# Design review: a minibinder against YtxJ

The binder covered a patch on YtxJ, a bacillithiol system redox-active protein from Bacteroidota, where a helix lay beside a loop carrying a histidine and a phenylalanine. Together they offered a largely nonpolar surface, bordered by charged side chains and by exposed backbone near the start of the helix.

Target sequence: MNWINLTEEAQLEEINKNSAVKPQVIFKHSTRCSISKTAWNRVEKSDNLPDADYYYLDLITYRDISNKIPEIYGIEHESPQVIVIKDGKASYDADHFDITVDDLSEAIA

Starting binder sequence: NHKSYRELQLEKMLKFLAEGMRLNGKSEKEIAEGLEIIYELWKANGGRITKKLIAEFDRVIKQ

Predicted starting complex, target first:
């Protein structure tokens, strides 16, 4: 599966628009954190995630983008965090030890 | 099934720790030692997942 790098604020507008047609998934990764690396490995290595647009956000490098996500969707910031967006709303989020492939798959489907 | 919220969170945390340590090439003996360290800290913190515990968790995976 292909993860799109989330590196520009304009991509957040694209994500929100496309969420009306297809689930949008953002994985917020703190690249220096072992908890985040472990959570990323769970998700990135999965063969079984449903059809969606998958975005990877390096929140250390792109702090400004990361800070806008709670503002847009009314959720608390966490690191690591995975967010599923449908119809312009964050329908699901999980963080840290709660990030599992099974729960994410169910939330996307 | 009568596990408390804190016990369920502990189980998720320890499973996650073992997985992270395996990804970093730790032996099963090292993993068992790491699990014990984090469990003892969790108990010392009153069964709560604190920022101190999270920091130690991250250190144990790295080391």
């Amino acid at each position: 599966m292909n993860w799109i790098n989330l590196t520009e604020e304009a991509q957040l507008e694209e994500i929100n628009k496309n969420s009306a047609v297809k689930p949008q998934v953002i994985f917020k990764h703190s690249t220096r954190c072992s908890i985040s690396k472990t959570a990323w490995n769970r998700v990135e290595k999965s063969d079984n995630l449903p059809d969606a647009d998958y975005y990877y956000l390096d929140l250390i490098t792109y702090r400004d983008i990361s800070n806008k996500i709670p503002e847009i969707y009314g959720i608390e910031h966490e690191s690591p965090q995975v967010i599923v967006i449908k119809d312009g709303k964050a329908s699901y989020d999980a963080d840290h030890f709660d990030i599992t492939v099974d729960d994410l798959s169910e939330a996307i489907a | 099934n009568h596990k408390s919220y804190r016990e369920l969170q502990l189980e998720k945390m320890l499973k996650f720790l073992a997985e992270g340590m395996r990804l970093n090439g730790k032996s099963e003996k090292e993993i068992a030692e790491g699990l014990e360290i984090i469990y003892e800290l969790w108990k010392a913190n009153g069964g709560r997942i604190t920022k101190k515990l999270i920091a130690e968790f991250d250190r144990v995976i790295k080391q």

Nothing here was measured experimentally; all structures and binding effects were computational predictions.

In the starting design, binder Phe16 on helix 1 sat among target Ile35, Thr38, Ala39, Arg42, His96 and Phe97. Binder Met13, Ile49 and Phe57 also met target Phe97, while binder Lys12 and Glu19 formed salt bridges with target Asp98 and Arg42, respectively. On helix 3, binder Asp58 hydrogen-bonded to the backbone of target Ser34 and Ile35.

## The contact face of helix 1

The variant F16Q/L23Q underperformed the starting design by a wide margin in silico. Binder Phe16 had filled the central patch and Leu23 had rested against target Asn41, but with both replaced, no reliable binding pose emerged. Glutamine probably suited the nonpolar centre poorly, although neither replacement was tested alone.

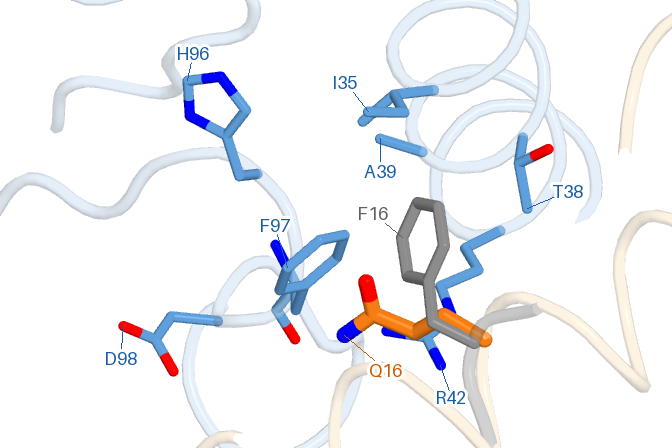
F16Q laid onto the earlier pose near target Ile35, Arg42 and Phe97, with the old side chain gray, the new one orange and target residues blue. Dashes in these pictures mark polar contacts in a single prediction; a bond that most other predictions lack is treated as absent in the text.

K12H was predicted to bind far worse than the starting design. Binder Lys12 had paired with target Asp98, and the variant could not be placed with confidence. Histidine is shorter, stiffer and usually neutral, but the contacts did not establish why the cost was so large.

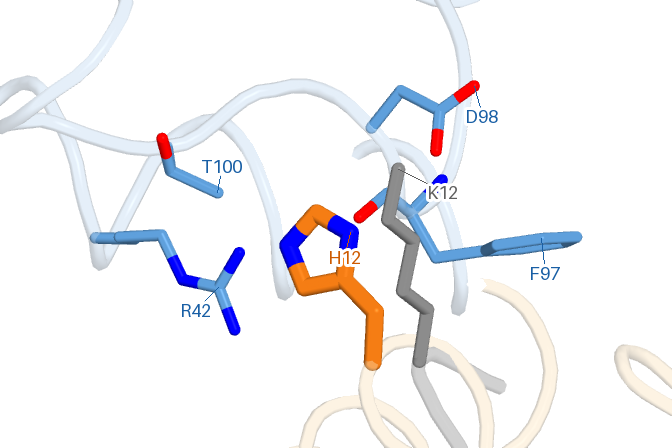
K12H beside target Arg42, Phe97, Asp98 and Thr100.

The pair F16Y/L23G was expected to hurt greatly. It added a hydroxyl to the binder's central ring and removed the side chain that had met target Asn41, leaving the pose uncertain. A buried polar group or a helix loosened by glycine could have been responsible.

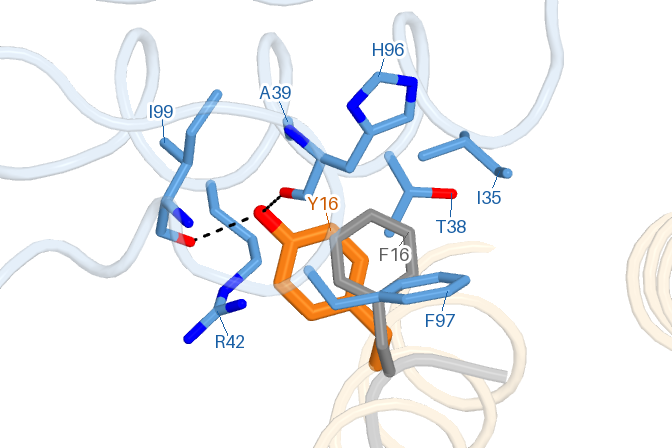
F16Y among target Ile35, Thr38, Ala39, His96 and Phe97.

With F16D/D58A, predicted binding fell far below that of the starting design, which remained the best design so far. No dependable pose was found. Aspartate brought charge to the binder's nonpolar anchor position, and alanine could not hydrogen-bond to the target backbone as Asp58 had; either may have mattered.

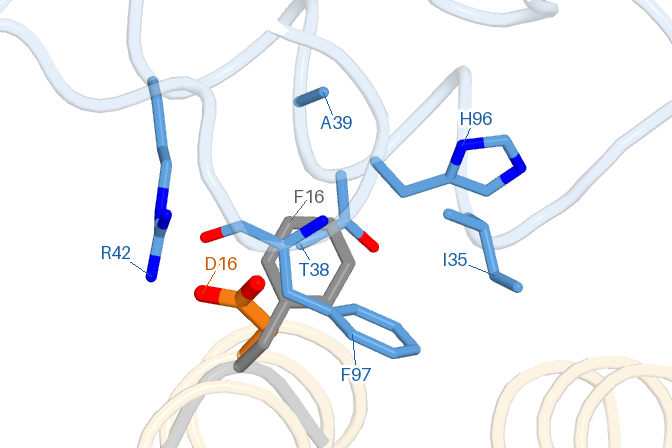
F16D overlaid on the earlier pose, with target Ile35, Arg42, His96 and Phe97.

## The target's Phe97 loop and the start of its helix

Q9R/I54M outperformed the starting design in silico and became the best design so far. Binder Gln9 had only grazed target Asp98, whereas Arg9 formed a salt bridge with it and lay against Phe97. Binder Ile54 had scarcely reached target Ile35 and Phe97, while Met54 settled against Phe97. Longer reach plausibly helped, though the credit could not be divided.

Elsewhere, binder Lys12 gained contact with target Phe97, and binder Ile61 with target Ile35. Binder Ile49 and Phe57 lost touch with target Phe97, and binder Asp58 lost its bond to target Ser34.

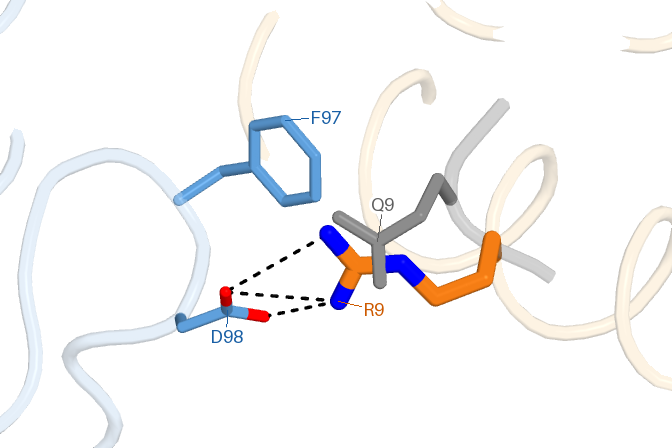
Q9R beside target Phe97 and Asp98.

D58E was predicted to bind better than the best design so far and was carried forward. Binder Asp58 had leaned on target Ile35; Glu58 lay against Cys33 and Ser34 and hydrogen-bonded to the backbone of Ser34 and Ile35. Binder Ile49 also regained target Phe97. Backbone NH groups at the start of a helix welcome a carboxylate, and the extra methylene probably brought this one within easier reach.

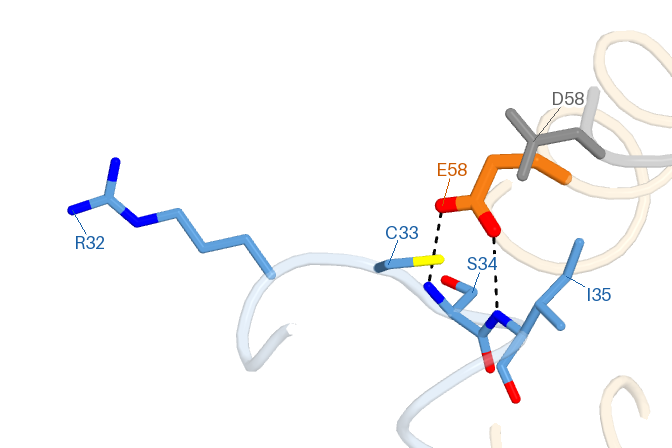
D58E with target Arg32, Cys33, Ser34 and Ile35.

## The central pocket and its rim

F16Y, made alone, was expected to hurt severely. Binder Phe16 had nestled between the target's helix and loop, whereas the tyrosine variant had no trustworthy pose. Since only a hydroxyl was added, the pocket probably lacked either room or a hydrogen-bond partner for it.

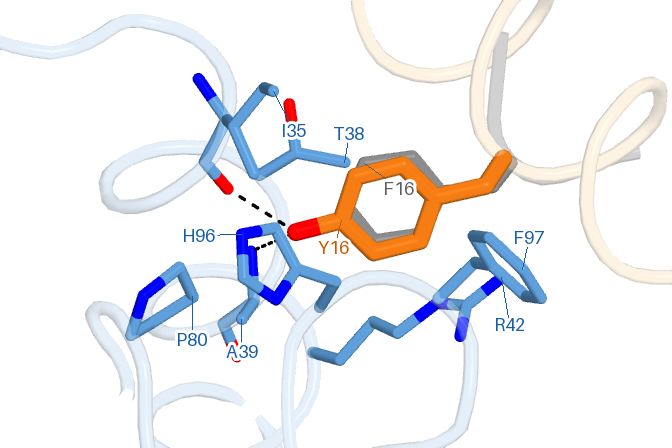
F16Y among target Ile35, Ala39, Pro80, His96 and Phe97.

K12G left predicted binding about the same and was not kept. Binder Lys12 had lain against target Phe97 and paired with Asp98, while glycine only brushed Phe97. That salt bridge thus seemed dispensable, perhaps because binder Arg9 now engaged the same aspartate. The earlier K12H result may have reflected the absence of Arg9 or a problem peculiar to histidine.

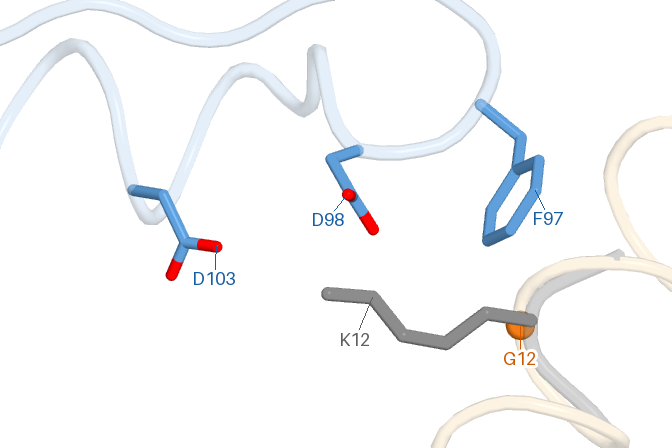
K12G near target Phe97, Asp98 and Asp103.

F16L/E58Q heavily underperformed the best design so far in silico. Its position on the target was unresolved, so any explanation rested on the old contacts. Leucine offered less surface to the pocket, and neutral glutamine may have held the backbone of target Ser34 and Ile35 less well than glutamate.

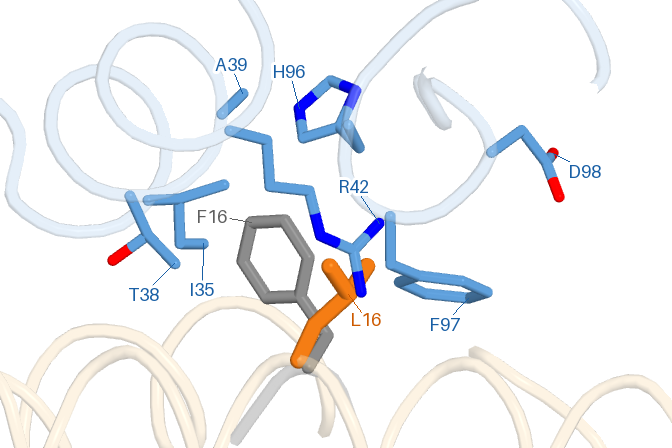
F16L superimposed on the earlier pose, with target Ile35, Thr38, His96 and Phe97.

## The flanks around target Thr38 and Phe97

For M13V/L23T, the prediction was much worse binding. Binder Met13 had touched target Phe97 and binder Leu23 had touched target Asn41, but the variant gave no convincing pose. Both new side chains were shorter and branched near the backbone, which could have reduced their reach and destabilized helix 1.

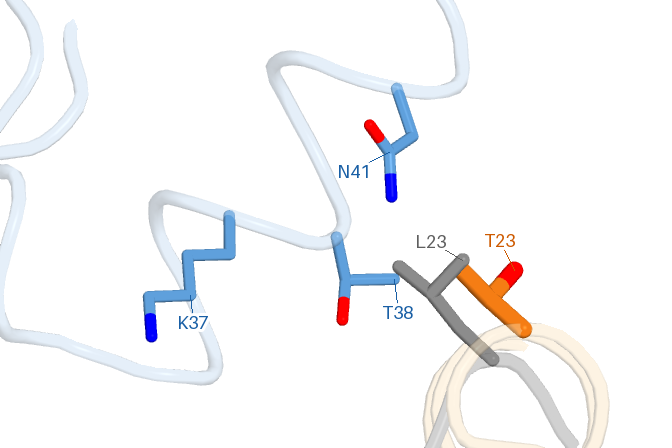
L23T beside target Lys37, Thr38 and Asn41.

M13F/G20N was expected to hurt substantially. Binder Phe13 met target Phe97 as methionine had. Binder Gly20 had hardly touched target Thr38, whereas Asn20 pressed against it and hydrogen-bonded to it and Ser34. Binder Lys12 gained a salt bridge to target Asp103, but binder Glu58 lost its contacts with target Cys33 and Ser34, including the Ser34 backbone bond. Added bulk at either position may have shifted the binder off that site.

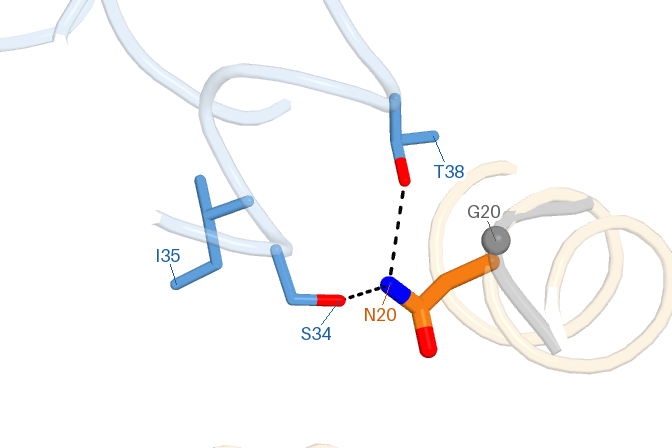
G20N with target Ser34, Ile35 and Thr38.

In silico, M13Y/E58H fell far short of the best design so far. Binder Tyr13 kept the contact with target Phe97, and binder Met54 gained one with target His96. Binder His58 hydrogen-bonded to target Ser34 and touched Ile35, but lacked glutamate's backbone bonds. Their loss was a plausible cause, though the tyrosine could also have contributed.

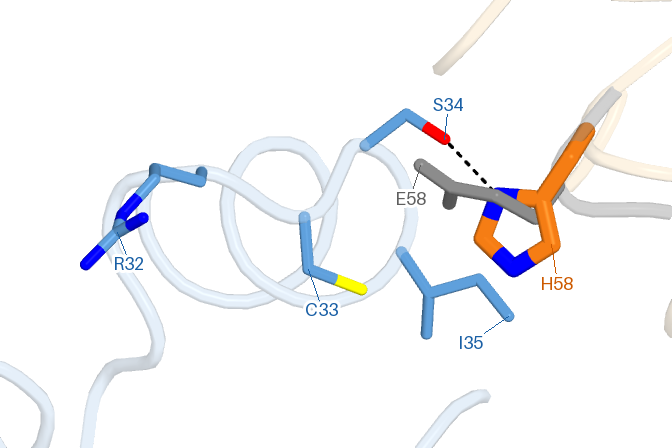
E58H near target Arg32, Cys33, Ser34 and Ile35.

G20S was predicted to bind worse. Unlike glycine, binder Ser20 sat firmly against target Thr38 and hydrogen-bonded to it. However, target Ile35 lost both its backbone bond to binder Glu58 and its contact with binder Ile61. As with asparagine, a local gain came with losses on helix 3, suggesting that glycine allowed a closer fit.

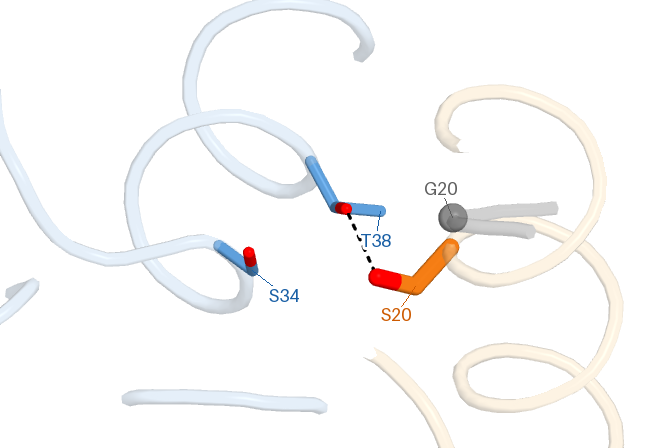
G20S beside target Ser34 and Thr38.

## Helix 3 and the surface around target Ile35

G46K/F57A was expected to help, and it became the best design so far. Binder position 46, in a loop, made no lasting target contact as glycine or lysine, and Ala57 gave up Phe57's contact with target Ile35. Binder Lys12 gained a salt bridge to target Asp103, but the contacts did not clearly explain the improvement, and neither replacement was isolated.

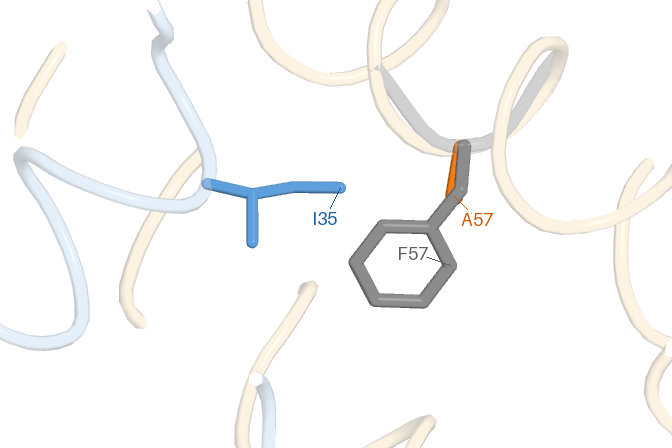
F57A beside target Ile35.

R9T/F16L greatly underperformed that design in silico. Binder Thr9 lost arginine's hold on target Phe97 and Asp98, while binder Leu16 stayed in the pocket but no longer reached target His96. Binder Lys12 also lost target Asp103. These losses apparently outweighed a new contact from binder Leu23 to target Thr38 and a hydrogen bond from binder Glu58 to target Ser34.

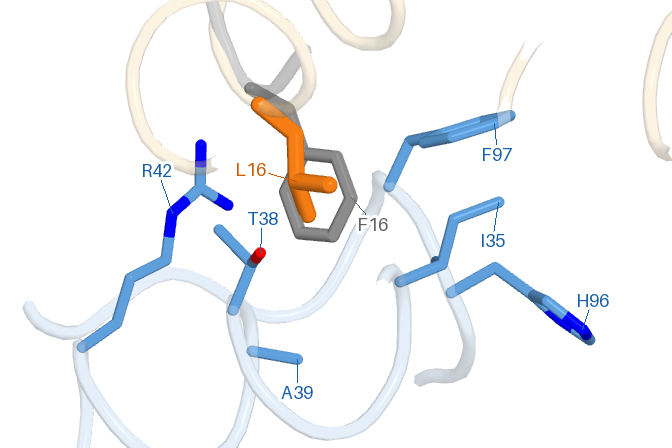
F16L among target Ile35, Thr38, Ala39, Arg42, His96 and Phe97.

F16M/I61N was predicted to bind far worse than the best design so far. Binder Met16 kept the pocket contacts except target Ile35, and binder Asn61 traded isoleucine's contact with that same residue for hydrogen bonds to target Ser34. Binder Leu17 reached target Ile35, and binder Glu19 leaned on target Thr38 and Arg42. Meanwhile, binder Arg9 and Lys12 left target Phe97, and Arg9 lost its salt bridge. The binder may have tilted toward the target's helix at the expense of the loop.

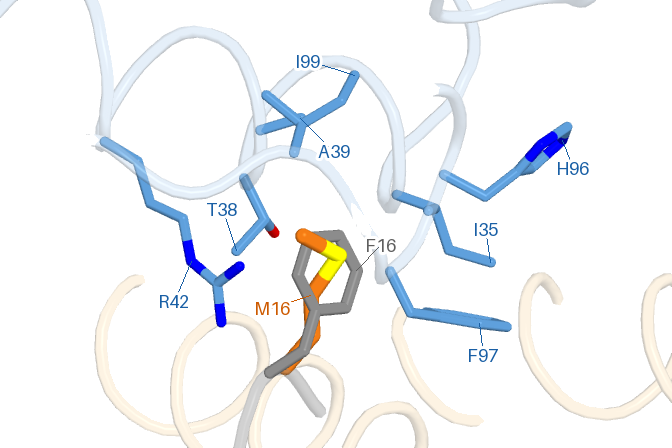
F16M with target Ile35, Thr38, Arg42, His96 and Phe97.

## The whole interface

The best design overall carried Q9R/G46K/I54M/F57A/D58E. It was predicted to bind far better than the starting design, with a confidently modelled interface.

Final binder sequence: NHKSYRELRLEKMLKFLAEGMRLNGKSEKEIAEGLEIIYELWKANKGRITKKLMAEAERVIKQ

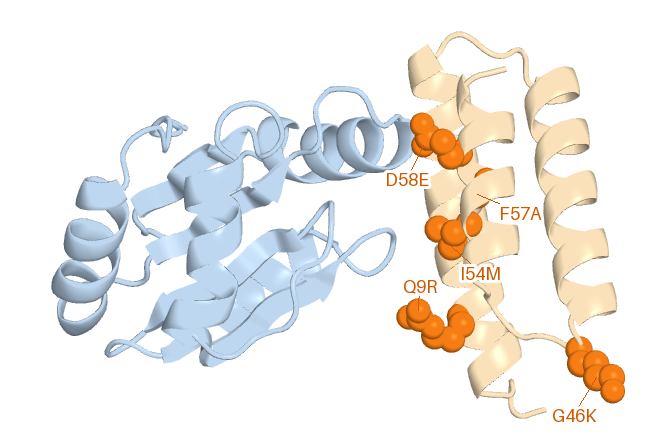
The final complex, with the target pale blue, the binder pale orange and side chains that differ from the start as orange spheres.

The predictions favored phenylalanine at binder position 16, spanning the pocket from target Ile35 to His96 and Phe97. Every variant that replaced it fared far worse, although only tyrosine was tested alone. They also favored glutamate at binder position 58, long enough to reach the backbone of target Ser34 and Ile35, with nonpolar binder Ile61 alongside.

Around target Phe97, the favored design placed long or nonpolar side chains: binder Arg9, Met13, Ile49 and Met54, with Arg9 also pairing with target Asp98. Binder Lys12 appeared dispensable when tested with Arg9 present, and the ring of binder Phe57 was not required. Binder Glu19 and Leu23 covered target Arg42 and Asn41, though their individual worth was untested.

The predictions argued against polar or smaller side chains at binder position 16, against giving up the carboxylate at 58, and against enlarging Gly20, where new hydrogen bonds came at the expense of those to the target's backbone.